# Designing a minibinder for a DUF3791 domain-containing protein

The target is a DUF3791 domain-containing protein from Bacteroides.

Target sequence, possibly a single domain: MEELMKGMSLNAAKIELMVFVIDEFAKLHGLKYKQAYSYLDFHGGLAFLEKHYDVEHTLSFNEILSDVSQVCINRGGMIQ

Starting binder sequence: MSRSERVADRIARRIKDPDDRRAVRELARVAIRRGEELGFDEETAEVFLALLERITGISVDRSELRAA

Co-folded model of the target and the binder:
């Protein structure tokens, strides 16, 4: 039970960060919410956030957006 | 109860396993907070379901969104 609740709390935190990043990326670039999600997912930005959550959630929002944007550009994305 | 909370409860209710249901409800509460800030719409709920599946492997039929 404790391991499940611990894992669920981390999962909730990861989803919360992703929702926040998708929203702010959409606002920054004038995208619809689903467009921002699809771009960030296709170009590896969400996978990056999931994999590096431990570090990324400690950074300022501008730093997080910069990291995610650069990851996507490195993976063929065209939005900067 | 807000519309986002009703949708979250409907999604969680579809899960038969008590532990999985509790996990889905907790994750849905996170999305409700963001949805209320953005204004609830089907697009936001669809993204939540996609993130839920990505992170937990739990899949919920998108038809559940249209009943809300």
């Amino acid at each position: 039970m404790e391991e499940l609740m611990k894992g669920m709390s981390l999962n909730a935190a990861k989803i919360e960060l992703m929702v926040f990043v998708i929203d702010e990326f959409a606002k920054l670039h004038g995208l619809k919410y689903k467009q921002a999600y699809s771009y960030l997912d296709f170009h590896g930005g969400l996978a990056f956030l999931e994999k590096h959550y431990d570090v990324e959630h400690t950074l300022s929002f501008n730093e997080i957006l910069s990291d995610v944007s650069q990851v996507c550009i490195n993976r063929g994305g065209m939005i900067q | 109860m807000s519309r986002s909370e009703r949708v979250a409860d409907r999604i969680a209710r579809r899960i038969k396993d008590p532990d999985d249901r509790r996990a889905v409800r907790e994750l849905a509460r996170v999305a409700i907070r963001r949805g209320e800030e953005l204004g609830f719409d089907e697009e936001t709920a669809e993204v939540f379901l996609a993130l839920l599946e990505r992170i937990t492997g739990i899949s919920v039929d998108r038809s559940e969104l249209r009943a809300a």

Nothing here is measured: every structure and every effect on binding is a computed prediction.

## 1. L27V

Does L27V carry any predicted binding penalty? No appreciable one, and no bonus either. In the binder's second helix, Leu27 rests against the target's Ala12 and Ile15. The shorter valine reaches both, which may be why the substitution is tolerated, although binder Arg54 loses touch with target Leu46. The starting sequence remains the working design, on which the next candidate is built.

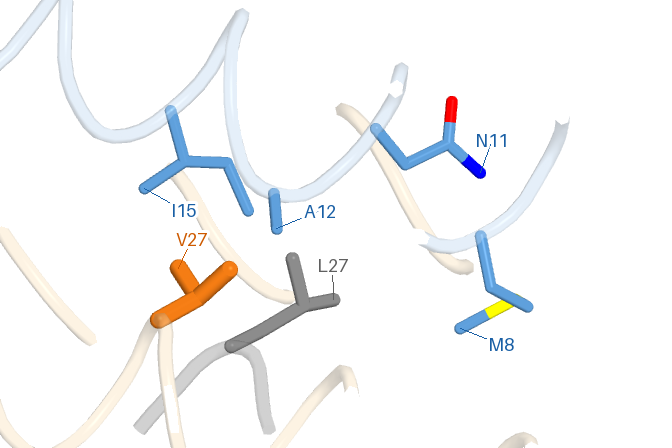
L27V beside target Met8, Asn11, Ala12 and Ile15, with the old side chain in gray, the new one in orange and target residues in blue. Each close-up shows one of several predicted models, with close polar atoms joined by dashes; some don't hold up in repeat predictions, and the text doesn't count them.

## 2. V30R+L38I

Is predicted binding gained or reduced with V30R+L38I? Neither; it is about the same. Binder Val30 lies against target Glu16, and arginine turns that contact into a salt bridge. Farther along the second helix, isoleucine at 38 meets target Tyr33 as leucine does. An added charge pair need not help, since charges must shed water to meet. Neither substitution is kept.

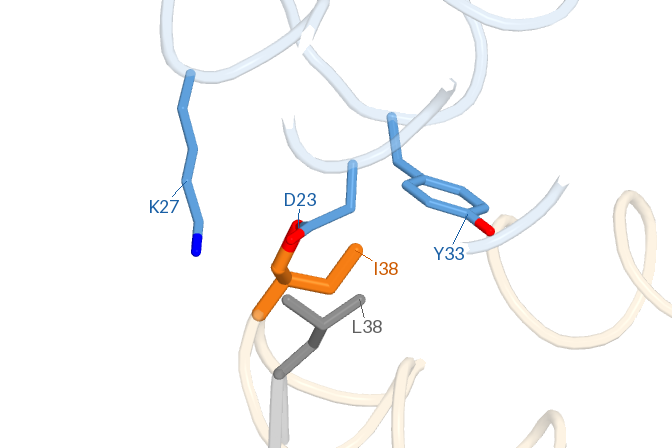
L38I with target Asp23, Lys27 and Tyr33.

## 3. L52A

Is modelled binding worse or better with L52A? Worse. Leu52, in the binder's third helix, only grazes target Ile15, and the alanine candidate cannot be placed reliably on the target. So slight a contact does not explain the loss; perhaps leucine supports the binder's own fold. Leu52 stays.

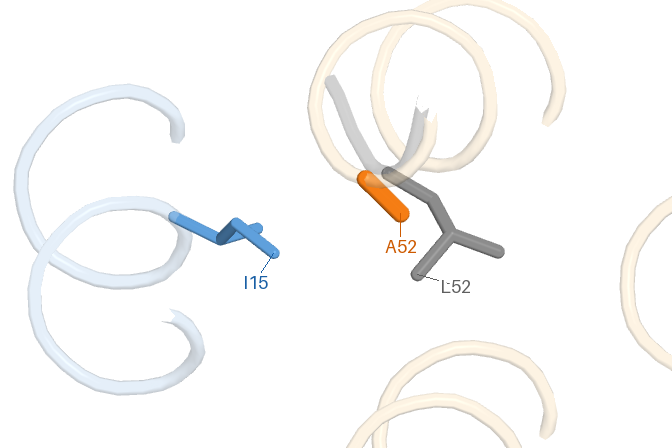
L52A near target Ile15.

## 4. E43D+I55M

Given E43D+I55M, would the binder be expected to hold the target more firmly? No, about as firmly as before. Aspartate at 43 keeps glutamate's charge and its contact with target Lys34. Binder Ile55 nestles among target Asn11, Lys14, Ile15, Met18 and Glu50, whereas methionine lets go of Met18 and Glu50. Binder Leu38 also parts from target Tyr33. The similar chemistry may preserve enough of the fit, but the pair is not adopted.

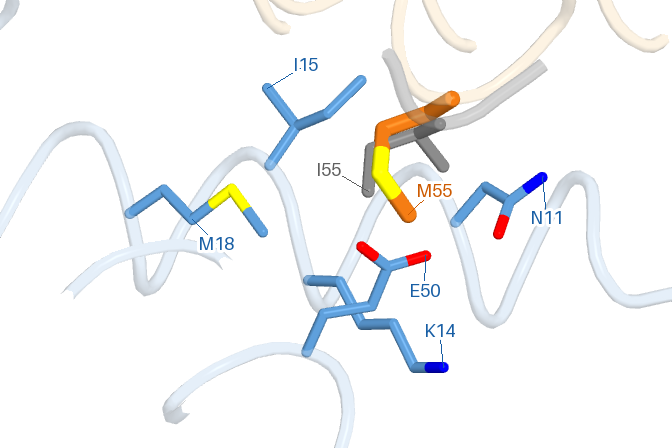
I55M among target Asn11, Lys14, Ile15, Met18 and Glu50.

## 5. V47Y

Should we expect V47Y to leave binding intact, or change it? Change it, and much for the worse in the prediction. Val47, in the binder's third helix, fits against target Tyr33, Lys34 and Tyr37. With tyrosine there, no dependable bound arrangement emerges. The likely reason is that a space bordered by aromatic rings suits a compact nonpolar side chain and has no room for another ring. Valine is retained.

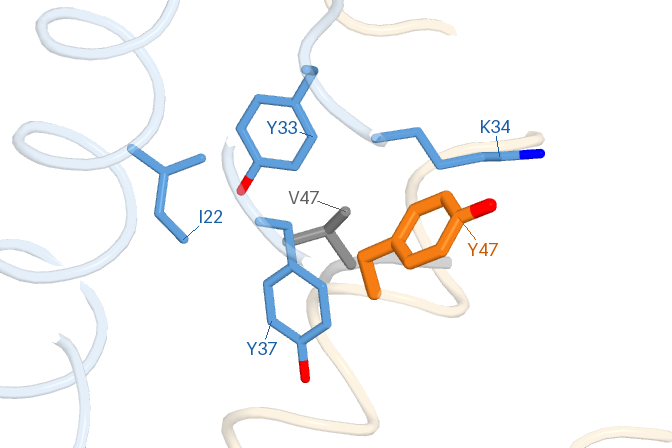
V47Y with target Ile22, Tyr33, Lys34 and Tyr37.

## 6. R54Y

Any computed binding penalty from R54Y? Yes, a large one. Arg54, in the binder's third helix, lies along target Met18 and Leu46 and forms salt bridges with target Asp41 and Glu50. Arginine suits this mixed surface because it has a hydrocarbon stem and a positive tip. The tyrosine candidate's placement is uncertain, but a rigid, neutral ring cannot supply that charge pairing, a plausible cause of the loss. The substitution is dropped.

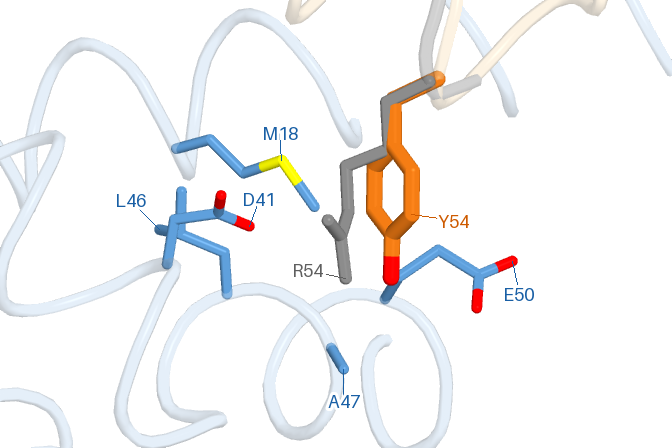
R54Y with target Met18, Asp41, Leu46 and Glu50.

## 7. R54A

Is binding gained or reduced with R54A? Reduced, according to the prediction, though less severely than with tyrosine. Again the modelled complex is unreliable. Alanine is too small to crowd anything, so the result suggests that arginine's reach and its pairing with target Asp41 and Glu50 have value in themselves. Tyrosine's bulk may add a further cost. The working design keeps Arg54.

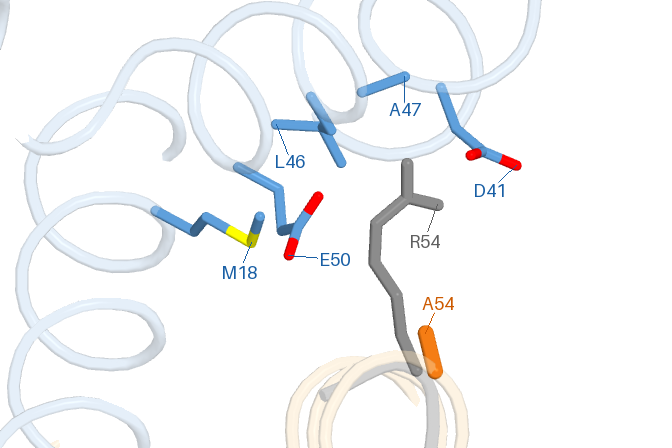
R54A with target Met18, Asp41, Leu46 and Glu50.

## 8. A23Y+L51R

Is predicted binding worse or better with A23Y+L51R? Much worse. Binder Ala23, in the second helix, just brushes target Met8, while binder Leu51, in the third, sits against target Met18, Ile22 and Tyr37. Neither new side chain can be located with confidence. Putting a charge into Leu51's nonpolar surroundings is probably costly, but the bulky tyrosine arrives with it and may share the blame. Both are discarded.

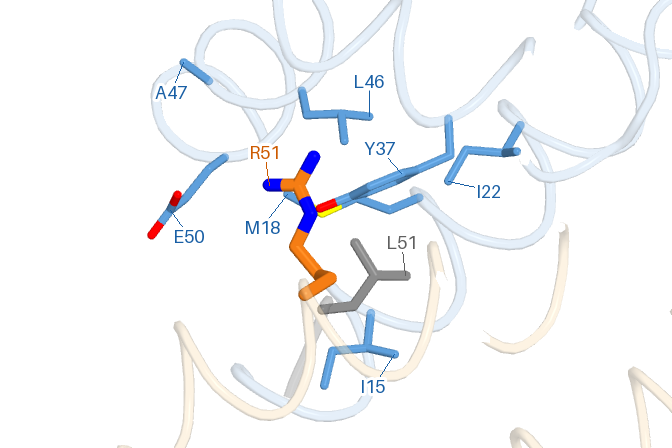
L51R laid onto the earlier design's pose, with target Ile15, Met18, Ile22 and Tyr37.

## 9. E43Q+R54L

If it carried E43Q+R54L, would the binder grip the target more firmly? No, less firmly, by the prediction. Glutamine removes the negative charge beside target Lys34. Leucine at 54 could in principle cover target Met18 and Leu46, but offers no charge to target Asp41 or Glu50. The new contacts are uncertain and the substitutions cannot be judged separately, yet the result agrees with the other replacements of binder Arg54. Neither goes forward.

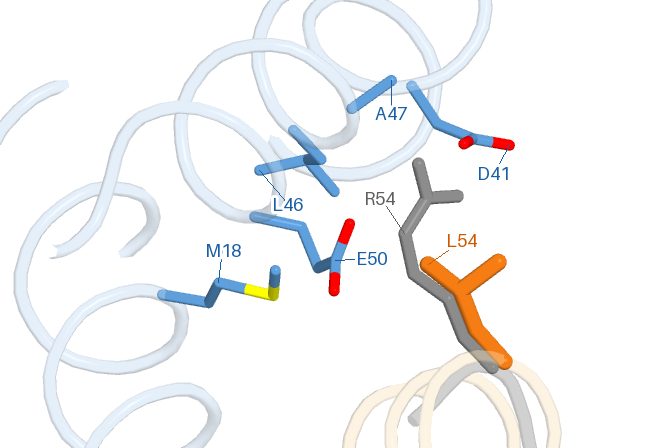
R54L with target Met18, Asp41, Leu46 and Glu50.

## 10. L38I+L51F

Should we expect L38I+L51F to preserve binding, or alter it? Alter it, with a steep predicted decline. The original leucines touch target Tyr33 from position 38 and target Met18, Ile22 and Tyr37 from position 51; the candidate finds no convincing way to dock. Because L38I is tolerated alongside V30R, suspicion falls on phenylalanine, though it is not tested alone. Position 51 may need leucine's shape as well as its nonpolar character. Both leucines stay.

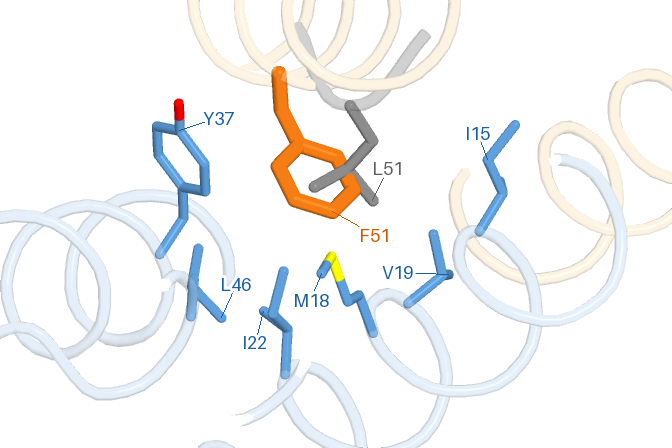
L51F with target Met18, Val19, Ile22 and Tyr37.

## 11. L38F+V47F

Is there a binding penalty for L38F+V47F? Yes, a heavy one is predicted. Binder Leu38 and Val47 both lean on target Tyr33, with Val47 also meeting target Lys34 and Tyr37. Once both become phenylalanine, the binder's position is in doubt. Crowding around Tyr33 would fit the V47Y result, although the effect of the ring at 38 is unknown. The working design is unchanged.

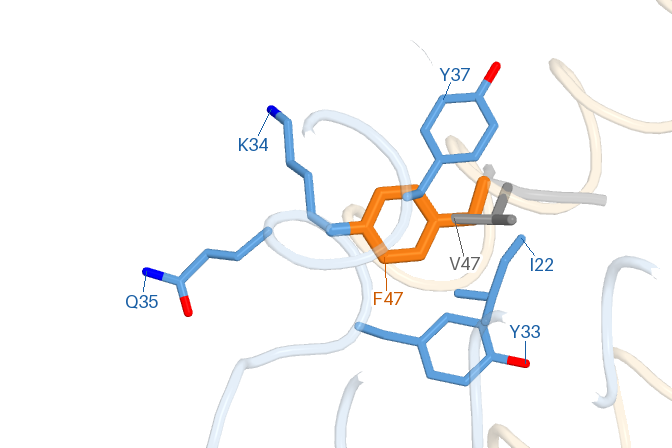
V47F with target Ile22, Tyr33, Lys34 and Tyr37.

## 12. R34Y

Is modelled binding gained or reduced with R34Y? Neither; it is essentially unchanged. Arg34, in the binder's second helix, covers target Val19 and Phe20 and makes a salt bridge to target Asp23. Tyrosine retains only the Val19 contact. The contacts do not show why this costs so little, though a ring against a nonpolar residue might offer some compensation. Arginine remains.

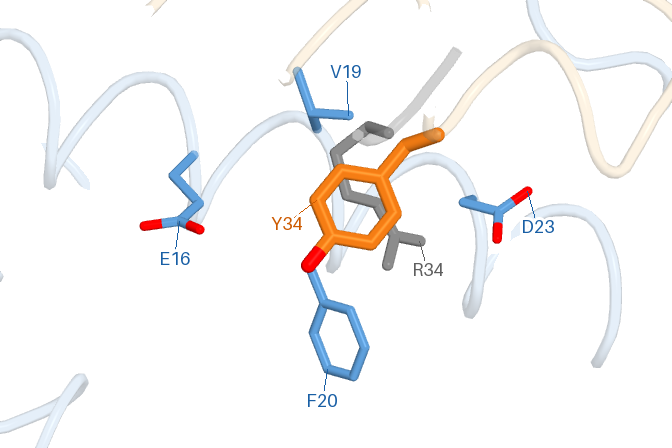
R34Y with target Glu16, Val19, Phe20 and Asp23.

## 13. V30Y+F40E

Is predicted binding worse or better with V30Y+F40E? Much better. Where binder Val30 touches target Glu16, tyrosine lies on target Val19 and Phe20, a nonpolar patch well suited to a ring. In the loop after the binder's second helix, Phe40 has no consistent target partner, but glutamate settles against target Lys32 and hydrogen bonds to the backbone of target Tyr33.

The binder also shifts. Its Leu27 now reaches target Glu16 and its Phe48 reaches target Val19, while its Arg34 leaves Val19 and approaches the similarly charged target Lys27. Either substitution, or both, could account for the gain. This candidate becomes the working design.

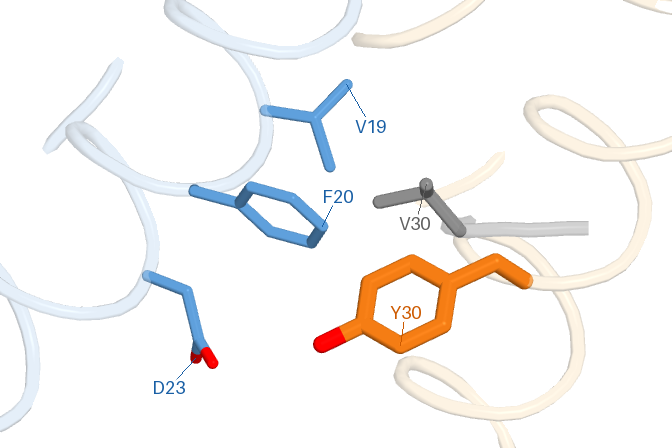
V30Y with target Val19, Phe20 and Asp23, the old binder laid onto the new pose.

## 14. A23E

With A23E, would the binder be expected to hold on more firmly? No, far less firmly. Binder Ala23 now skims target Ala12, and glutamate instead makes a hydrogen bond to target Asn11. Meanwhile binder Tyr30 leaves target Val19 and Phe20 to touch and hydrogen bond with target Glu16. Binder Leu27 loses Glu16, and binder Phe48 picks up target Tyr33. The new polar contacts seem a poor trade for the ring's nonpolar seat, so alanine is kept.

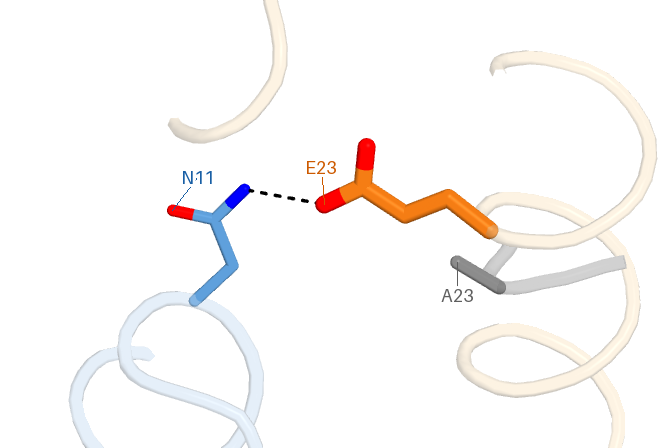
A23E with target Asn11, the old binder laid onto the new pose.

## 15. L27Q

Should we expect L27Q to leave binding as it is, or change it? Change it, with the prediction turning worse. Binder Leu27 sits against target Ile15 and Glu16. Glutamine keeps Glu16 and hydrogen bonds to the backbone of target Ala12, but gives up Ile15. Binder Tyr30 also loses target Phe20, and binder Leu51 loses target Val19. Once more, a hydrogen bond appears not to repay lost nonpolar packing. The candidate is set aside.

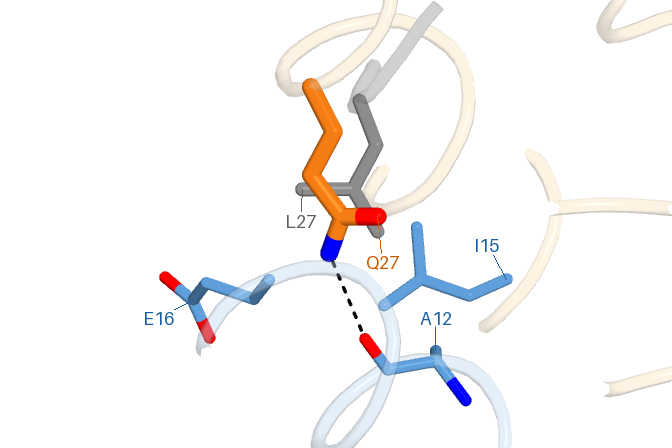
L27Q with target Ala12, Ile15 and Glu16.

## 16. L27V

Any binding penalty from L27V in the present working design? None; it brings a large predicted bonus. Valine keeps leucine's contacts with target Ile15 and Glu16. Around it, binder Val24 gains target Ala12 and binder Ala31 gains target Val19, while binder Phe48 and Leu51 release Val19. A shorter side chain may let the second helix settle closer.

The same substitution makes little difference in the first candidate, so its value depends on the background created by V30Y+F40E. It now joins the working design.

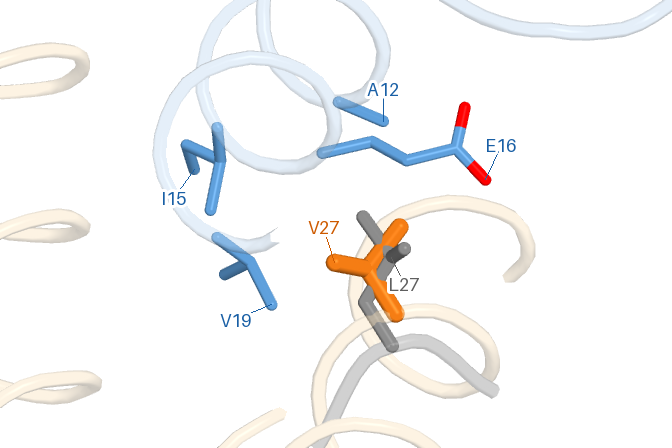
L27V with target Ala12, Ile15, Glu16 and Val19.

## 17. R34Q

Is computed binding gained or reduced with R34Q? Sharply reduced. Binder Arg34 pairs with target Asp23 while sitting near the positive target Lys27. Glutamine removes that repulsion but also the salt bridge, and scarcely reaches either residue. Binder Ala23 loses target Met8 as well, and binder Leu38 loses target Tyr33. Since tyrosine is tolerated at 34 in the starting design, the salt bridge may matter more in the shifted arrangement, or a large side chain may be what counts. Arg34 stays.

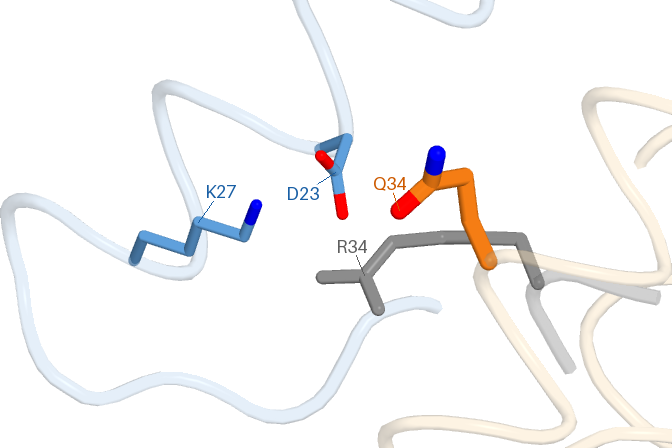
R34Q with target Asp23 and Lys27.

## 18. E43K+L52F

Is binding worse or better with E43K+L52F? Much worse, as modelled. Lysine at 43 still touches target Lys34, but now sets positive against positive. Phenylalanine at 52, like leucine, makes only glancing contact with target Ile15. Binder Tyr30 gains a hydrogen bond to target Asp23, while binder Leu38 slips off target Tyr33 and binder Arg54 off target Met18 and Leu46. Charge repulsion, added bulk or both could be responsible. Neither substitution is kept.

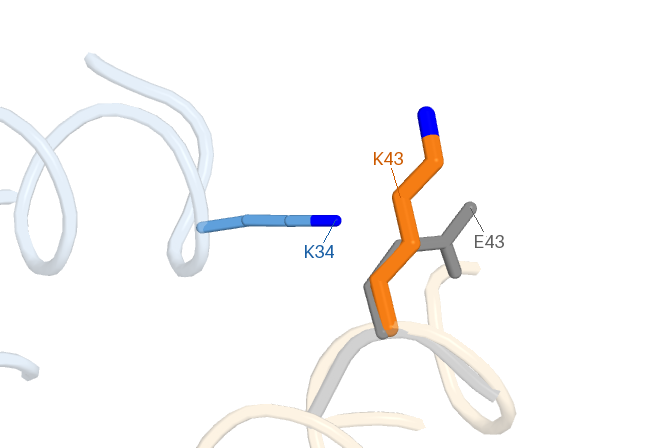
E43K beside target Lys34.

## 19. E40V

Would E40V give the binder a firmer hold on the target? No, its predicted hold is far weaker. Binder Glu40 lies against target Lys32 and hydrogen bonds to the backbone of target Tyr33; valine, whose side chain cannot make that bond, merely brushes Tyr33. Elsewhere, binder Val27 gains target Ala12 and binder Leu51 gains target Ile15, but binder Val24, Val47 and Arg54 lose target Ala12, Lys34 and Met18, respectively. This lone substitution supports a role for the loop glutamate, probably as a polar anchor, and Glu40 is retained.

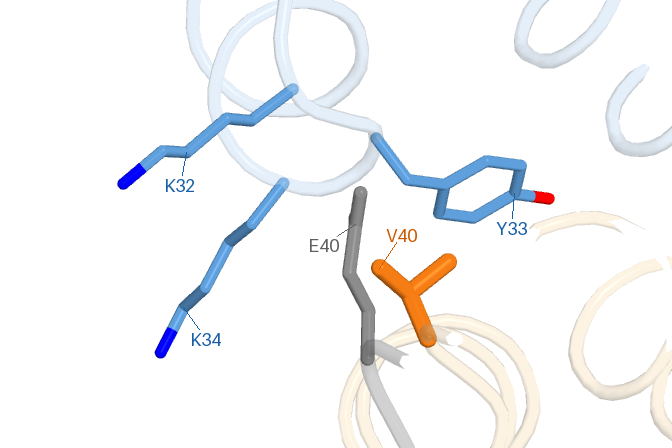
E40V with target Lys32, Tyr33 and Lys34.

## What this target wants from a binder

The best design overall carries L27V+V30Y+F40E. It is predicted to bind much better than the starting design, with a confidently modelled interface.

Final binder sequence: MSRSERVADRIARRIKDPDDRRAVREVARYAIRRGEELGEDEETAEVFLALLERITGISVDRSELRAA

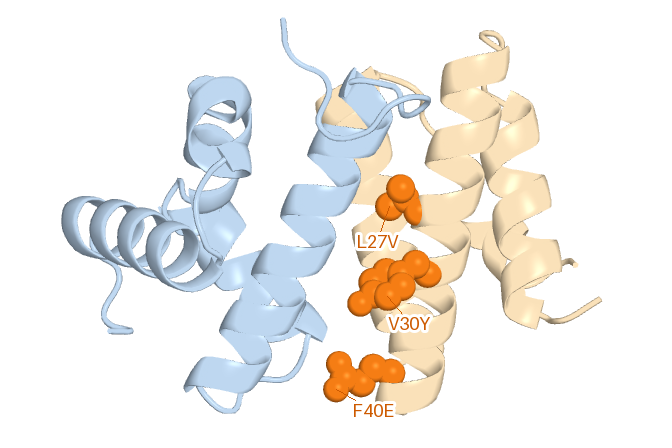
The whole final complex, with the target in pale blue, the binder in pale orange and the side chains that differ from the start as orange spheres.

On the binder's third helix, the predictions favor modestly sized aliphatic side chains: Val47 against target Tyr33 and Tyr37, and Leu51 against target Met18, Ile22 and Tyr37. They prefer arginine at 54, paired with target Asp41 and Glu50, to every replacement tried. Binder Ile55 covers the patch around target Ile15, where methionine is tolerated in combination with E43D.

On the second helix and the following loop, they favor a small residue at 23, valine at 27 against target Ile15, tyrosine at 30 over target Val19 and Phe20, arginine at 34 by target Asp23, and glutamate at 40 reaching the backbone of target Tyr33. These preferences are linked, since valine helps only with Tyr30 and Glu40 in place.

The predictions discourage rings at binder position 47, glutamate at 23, glutamine at 27 or 34, valine at 40 and trimming Leu52 to alanine. On the less direct evidence of paired substitutions, they also discourage charge or aromatic bulk at 51 and a positive charge at 43. Where a new hydrogen bond comes at the expense of nonpolar packing, they favor keeping the packing.